The target is a Leptospira protein containing a penicillin binding protein transpeptidase domain.

Target sequence: MLRNTFIFLHILFLISCSSGAGTESTGMRTSEISGSDKKVCILLADLEDGILFKAGSNFCRETSPVMYAFQPVLALAALETGTWKDPQGSYPWDKTKYPYIRWQKDQNLRSSLDHSVVWYFQKIWNDTGALKLKTWLSKVGLPTDLPSDPNRVFWMDGGYVWTPEEFFSFLWKFFSKDLEIRPKNRSAVLEGLSRNPGEIRNPSGIHFIRGSWGNAKEFYSDSGTGYGAGRSVSWYWFLWKKERKTFLFLSKVESASETLPPLEAAEFGTNYLRENGLWEKYFSD

Starting minibinder: MKISEKDKEFLKKFYEKVKTSDDPSWAYSEAVVRAGGKSYIIPFNRNDPELLKEIEELLKELD

Every structure and binding effect described here is computed rather than measured.

Round 1 makes E30Q, S39T and P43Y, and the modelled interaction gets stronger. On the binder's second strand, Pro43 met only target Pro99, whereas Tyr43 also reaches Phe6, Tyr100 and Trp103, plausibly a good setting for an aromatic ring. On the first strand, Gln30 keeps the hydrogen bond to target Tyr68, loses that to Tyr100 and adds contact with Met156. The pose shifts, and binder position 39 leaves target Asn151, Val153 and Asp157 for His10. The edits share the credit, and this design becomes the template.

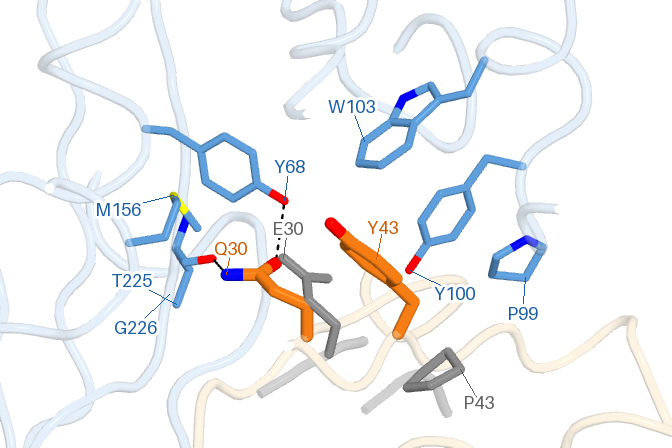
E30Q and P43Y, with old side chains gray, new ones orange, and target residues including Tyr68, Pro99, Tyr100 and Trp103 blue. Only one of the repeated predictions is pictured each time, with dashes for its possible hydrogen bonds; the text counts only contacts that most of the models share.

Round 2 pairs K6G with Y43E and is predicted to be very harmful, leaving no reliable pose. In the first helix, Lys6 lay against target Gly230 and hydrogen-bonded to the Ala256 backbone. Glycine may loosen that helix, while glutamate at 43 would put a charge into the target's aromatic patch.

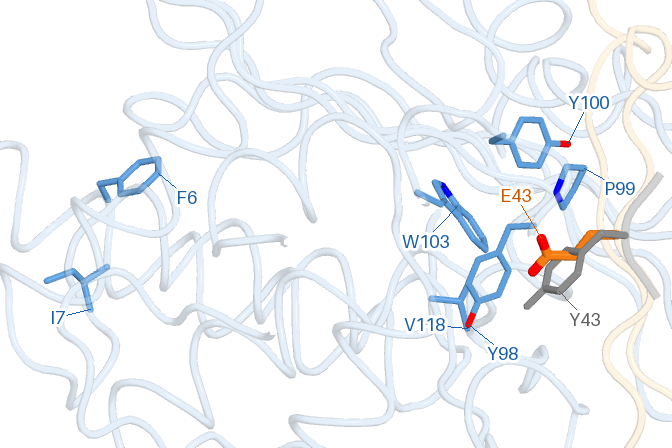
Y43E beside target Phe6, Pro99, Tyr100 and Trp103.

With S25Y and Y28H in round 3, the modelled interaction gets much weaker. Both sit in a binder loop. Tyr25 touches target Leu263 as serine did, but His28 keeps only target Tyr100 and Ser204, giving up Asn202, Pro203 and Pro262. Binder Trp26 also loses target Pro262. The smaller ring at 28 may cover these prolines poorly, though added bulk at 25 could contribute.

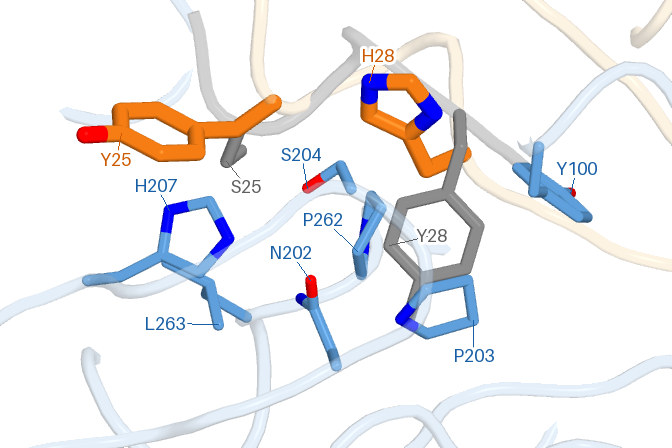
S25Y and Y28H near target Asn202, Pro203, Pro262 and Leu263.

Round 4 puts E54K and L58P into the second helix, a pair predicted to be very harmful. Glu54 rested on target Thr5 and Leu58 only grazed target Leu2, and the variant cannot be placed with confidence. Proline disrupting the helix seems a likelier cause than losing such sparse contacts.

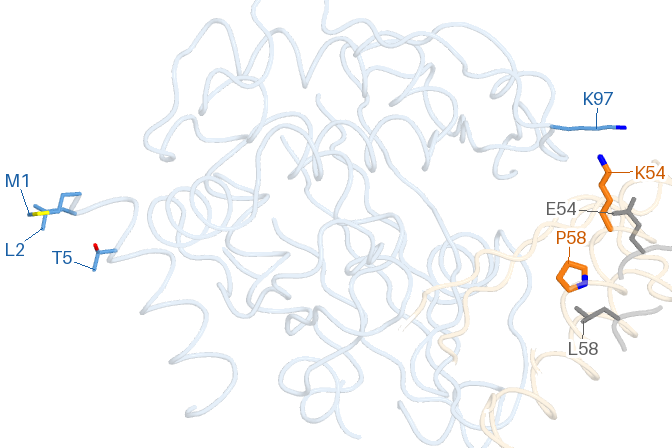
E54K and L58P with target Leu2, Thr5 and Lys97.

F10R, S25V and Y40R follow in round 5, and the modelled interaction becomes far weaker, with no dependable pose. In the first helix, Phe10 packed against target Tyr227 and the stretch from Ala256 to Thr259, a fit that charged, flexible arginine probably cannot reproduce. Binder Ser25 met target Leu263, and binder Tyr40 only brushed target Phe8 and Leu9.

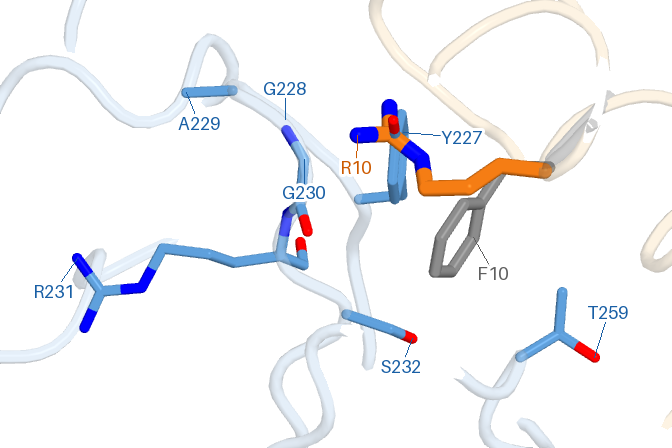
F10R laid onto the template's pose, near target Tyr227, Gly230 and Thr259.

Round 6 combines F14H, T39S and Y43P, which are predicted to be strongly harmful. No convincing complex emerges. Positions 39 and 43 return to their starting residues, sacrificing the tyrosine ring. In the first helix, Phe14 sat against target Tyr227 and Thr259, where a more polar histidine may pack less well.

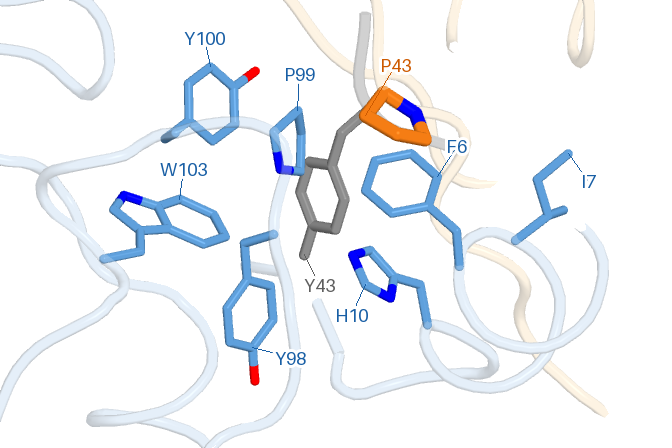
Y43P beside target Pro99, Tyr100 and Trp103.

In round 7, F14S, V33K and D48P make the modelled interaction much weaker, and the binder's placement becomes uncertain. Serine removes the ring that met target Tyr227 and Thr259. Binder Val33 and Asp48 hardly reached target Tyr227 and Pro99, respectively, so any harm from those edits may come through the binder's own fold.

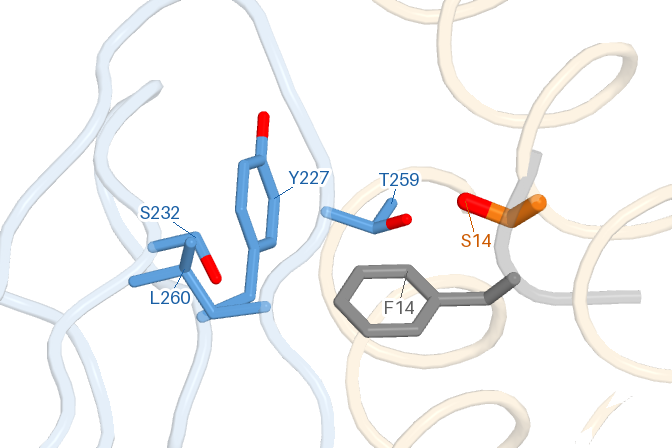
F14S laid onto the template's pose, near target Tyr227 and Thr259.

Round 8 tries Y15F and L51I, and the pair is predicted to be very harmful, again without a trustworthy pose. Tyr15, in the first helix, had no consistent target contact, while Leu51, in the second, lay on target Phe6 and Pro99. The contacts do not explain so large a loss from such conservative edits.

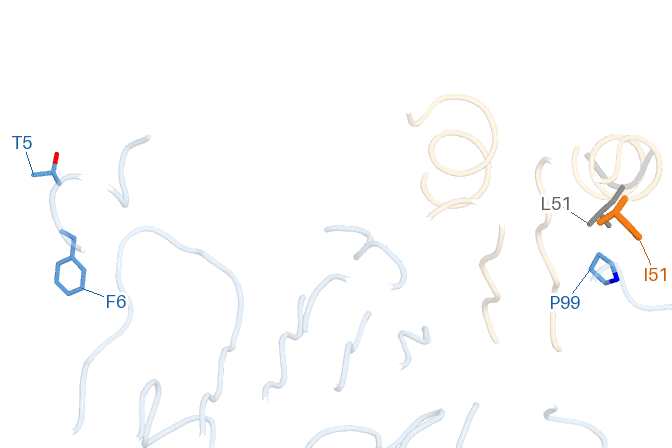
L51I with target Thr5, Phe6 and Pro99.

Round 9 brings K17D and R34Y, and the modelled interaction strengthens. In the first helix, Lys17 scarcely reached target Thr259, but Asp17 packs against it and forms a hydrogen bond. On the first strand, Arg34 touched target Leu12, whereas Tyr34 hydrogen-bonds to target Asp149 and lies against Arg152 and Asp157. A neutral ring plausibly suits that site, since Arg34 faced the like charge of target Arg152 in the starting design. The pose shifts: binder Phe10 gains target Gly228, Gly230 and Arg231, while binder Lys6 and Asp7 lose their hydrogen bonds to the target. Both edits enter the template.

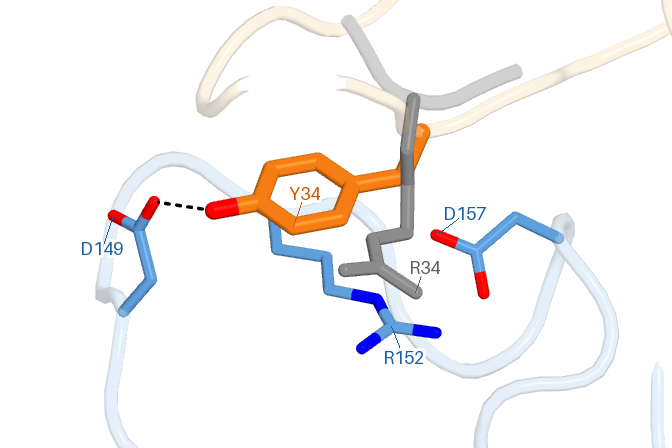
R34Y with target Asp149, Arg152 and Asp157, the old binder laid onto the new pose.

S29A and E61K, in round 10, are predicted to be highly harmful. On the first strand, Ser29 made a backbone hydrogen bond to target Tyr100 and touched Tyr227, but Ala29 only skims Tyr100 in a shifted pose. Binder Asp17 and Leu51 lose packing on target Thr259 and Pro99, although some contacts form elsewhere. Position 61, in the second helix, has no stable contact either way. Alanine can make the same backbone bond, so the cause is unclear.

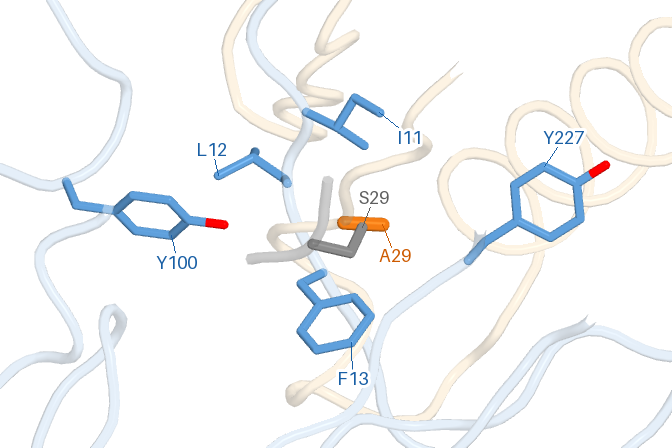
S29A near target Tyr100 and Tyr227.

Round 11 introduces V18A and N45D, which are predicted to be helpful and join the template. In the first helix, Ala18 drops valine's marginal contact with target Thr259. On the second strand, Asp45 gives up asparagine's hydrogen bond to the target Pro99 backbone and only brushes Pro99 and Tyr100. These thinner contacts do not account for the gain.

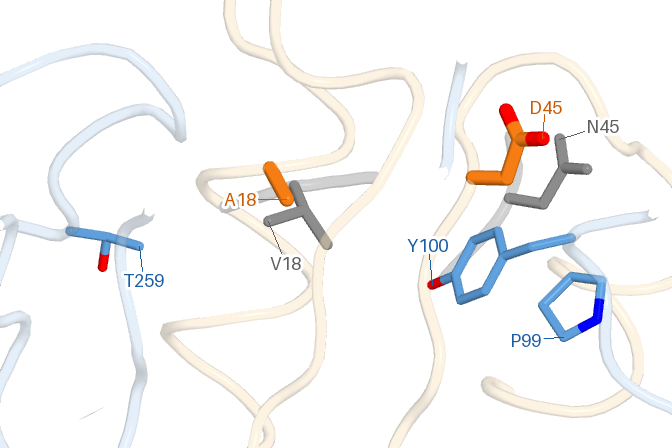
V18A and N45D with target Pro99, Tyr100 and Thr259.

Under V32H, Y34E and T39I in round 12, the modelled interaction weakens sharply and no pose is reliable. Binder Val32 packed against target Met156 and Asp157 while pairing its backbone with Tyr227, and histidine may fit poorly there. Glutamate at 34 would face the like charges of target Asp149 and Asp157. Isoleucine lacks the hydroxyl through which binder Thr39 presumably bonded to the target Asn151 backbone.

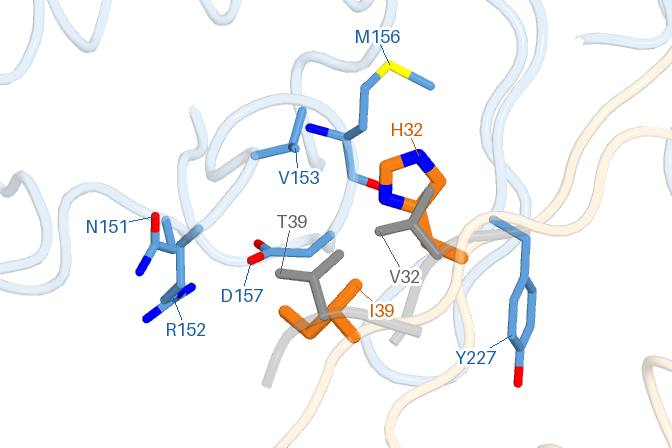
V32H and T39I near target Asn151, Met156, Asp157 and Tyr227.

Round 13 makes S29A, D48V and L51I, and the modelled interaction grows stronger. Ala29 retains the backbone bond to target Tyr100 and the packing on Tyr227. Binder Val48, in a loop, still grazes target Pro99, and binder Ile51 still rests on it. Elsewhere, binder Gln30 gains a hydrogen bond to target Tyr100 and packing on Tyr100 and Trp103, which may explain the result, while binder Tyr28 loses target Ser204. All three edits are carried forward. The earlier losses involving S29A and L51I therefore probably depend on their partner edits or templates.

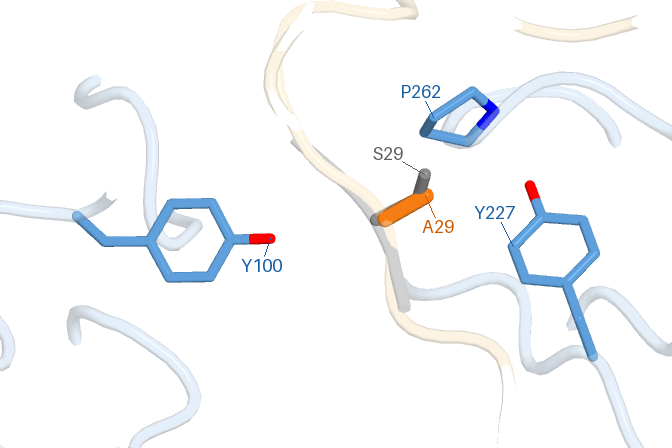
S29A with target Tyr100, Tyr227 and Pro262.

In round 14, V32M with I51K is predicted to be very harmful. Met32 keeps the backbone pairing with target Tyr227 and contact with Met156, but trades Asp157 for Val153. Lys51 loses isoleucine's contact with target Pro99. Either the longer side chain at 32 or the lost nonpolar packing at 51 could be responsible.

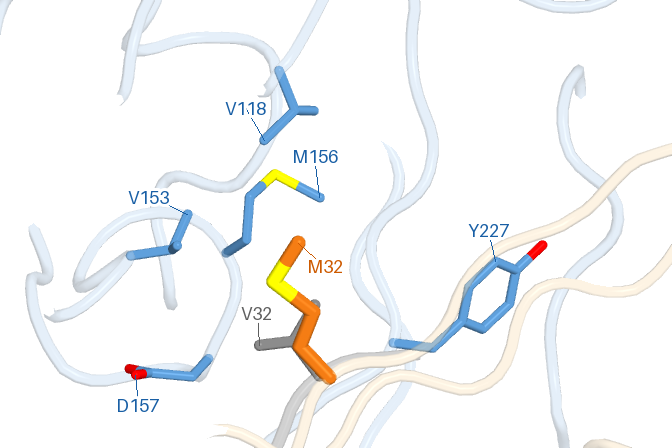
V32M among target Val153, Met156, Asp157 and Tyr227.

Round 15 applies A29S, Q30F and Y34E, and the modelled interaction gets far weaker, with no credible placement. Phenylalanine cannot make Gln30's hydrogen bonds to target Tyr68 and Tyr100, and glutamate at 34 again risks repulsion from target Asp149 and Asp157. Serine at 29 served in earlier templates, making it a less likely cause.

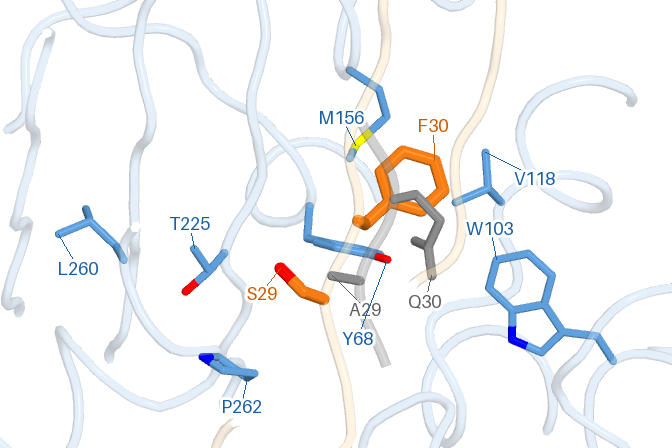
Q30F and A29S near target Tyr68, Trp103 and Met156.

F10S, A31I and T39E make up round 16 and are predicted to be severely harmful, leaving the pose unresolved. Serine removes the ring that covered target Tyr227, Gly228, Gly230 and Arg231. Isoleucine may crowd the first strand where Ala31 just reached target Tyr227, and glutamate is poorly suited to replace Thr39's bond to the target Asn151 backbone.

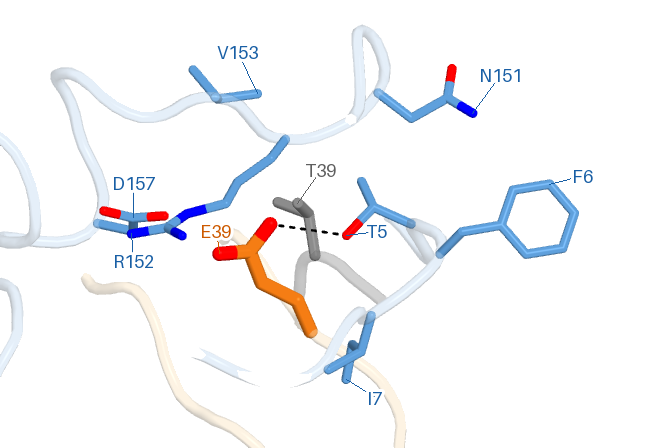
T39E with target Asn151, Arg152, Val153 and Asp157.

The best design is the round 13 template, whose modelled interaction is much stronger than the starting design's and whose interface is confidently predicted. It carries K17D, V18A, S29A, E30Q, R34Y, S39T, P43Y, N45D, D48V and L51I.

Final sequence: MKISEKDKEFLKKFYEDAKTSDDPSWAYAQAVVYAGGKTYIIYFDRNVPEILKEIEELLKELD

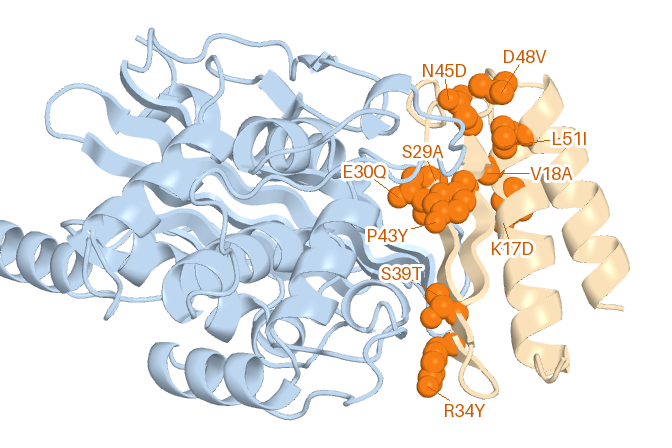
The whole final complex, with the target pale blue, the binder pale orange and side chains that differ from the start as orange spheres.

The predictions favor a binder held by backbone hydrogen bonds, from position 32 to target Tyr227 and from 29 and 44 to target Tyr100, with aromatic rings around them. Binder Phe10, Phe14 and Trp26 gather on target Tyr227, binder Trp26 and Tyr28 cover the target loops bearing Pro262 and Pro203, and binder Tyr43 spans target Tyr98, Pro99, Tyr100 and Trp103. The favored polar groups are glutamine at 30 for target Tyr68 and Tyr100, aspartate at 17 for Thr259, tyrosine at 34 for Asp149, and threonine at 39 for the Asn151 backbone. Branched nonpolar side chains suit position 32, against target Met156, and position 51, against Pro99.

The predictions disfavor shrinking or charging the rings at binder positions 10, 14, 28 and 43, placing glutamate at 34 or 39, enlarging 31 or 32, and putting phenylalanine at 30, lysine at 51 or proline within the second helix. Because every round changes several residues, each of these preferences remains an inference.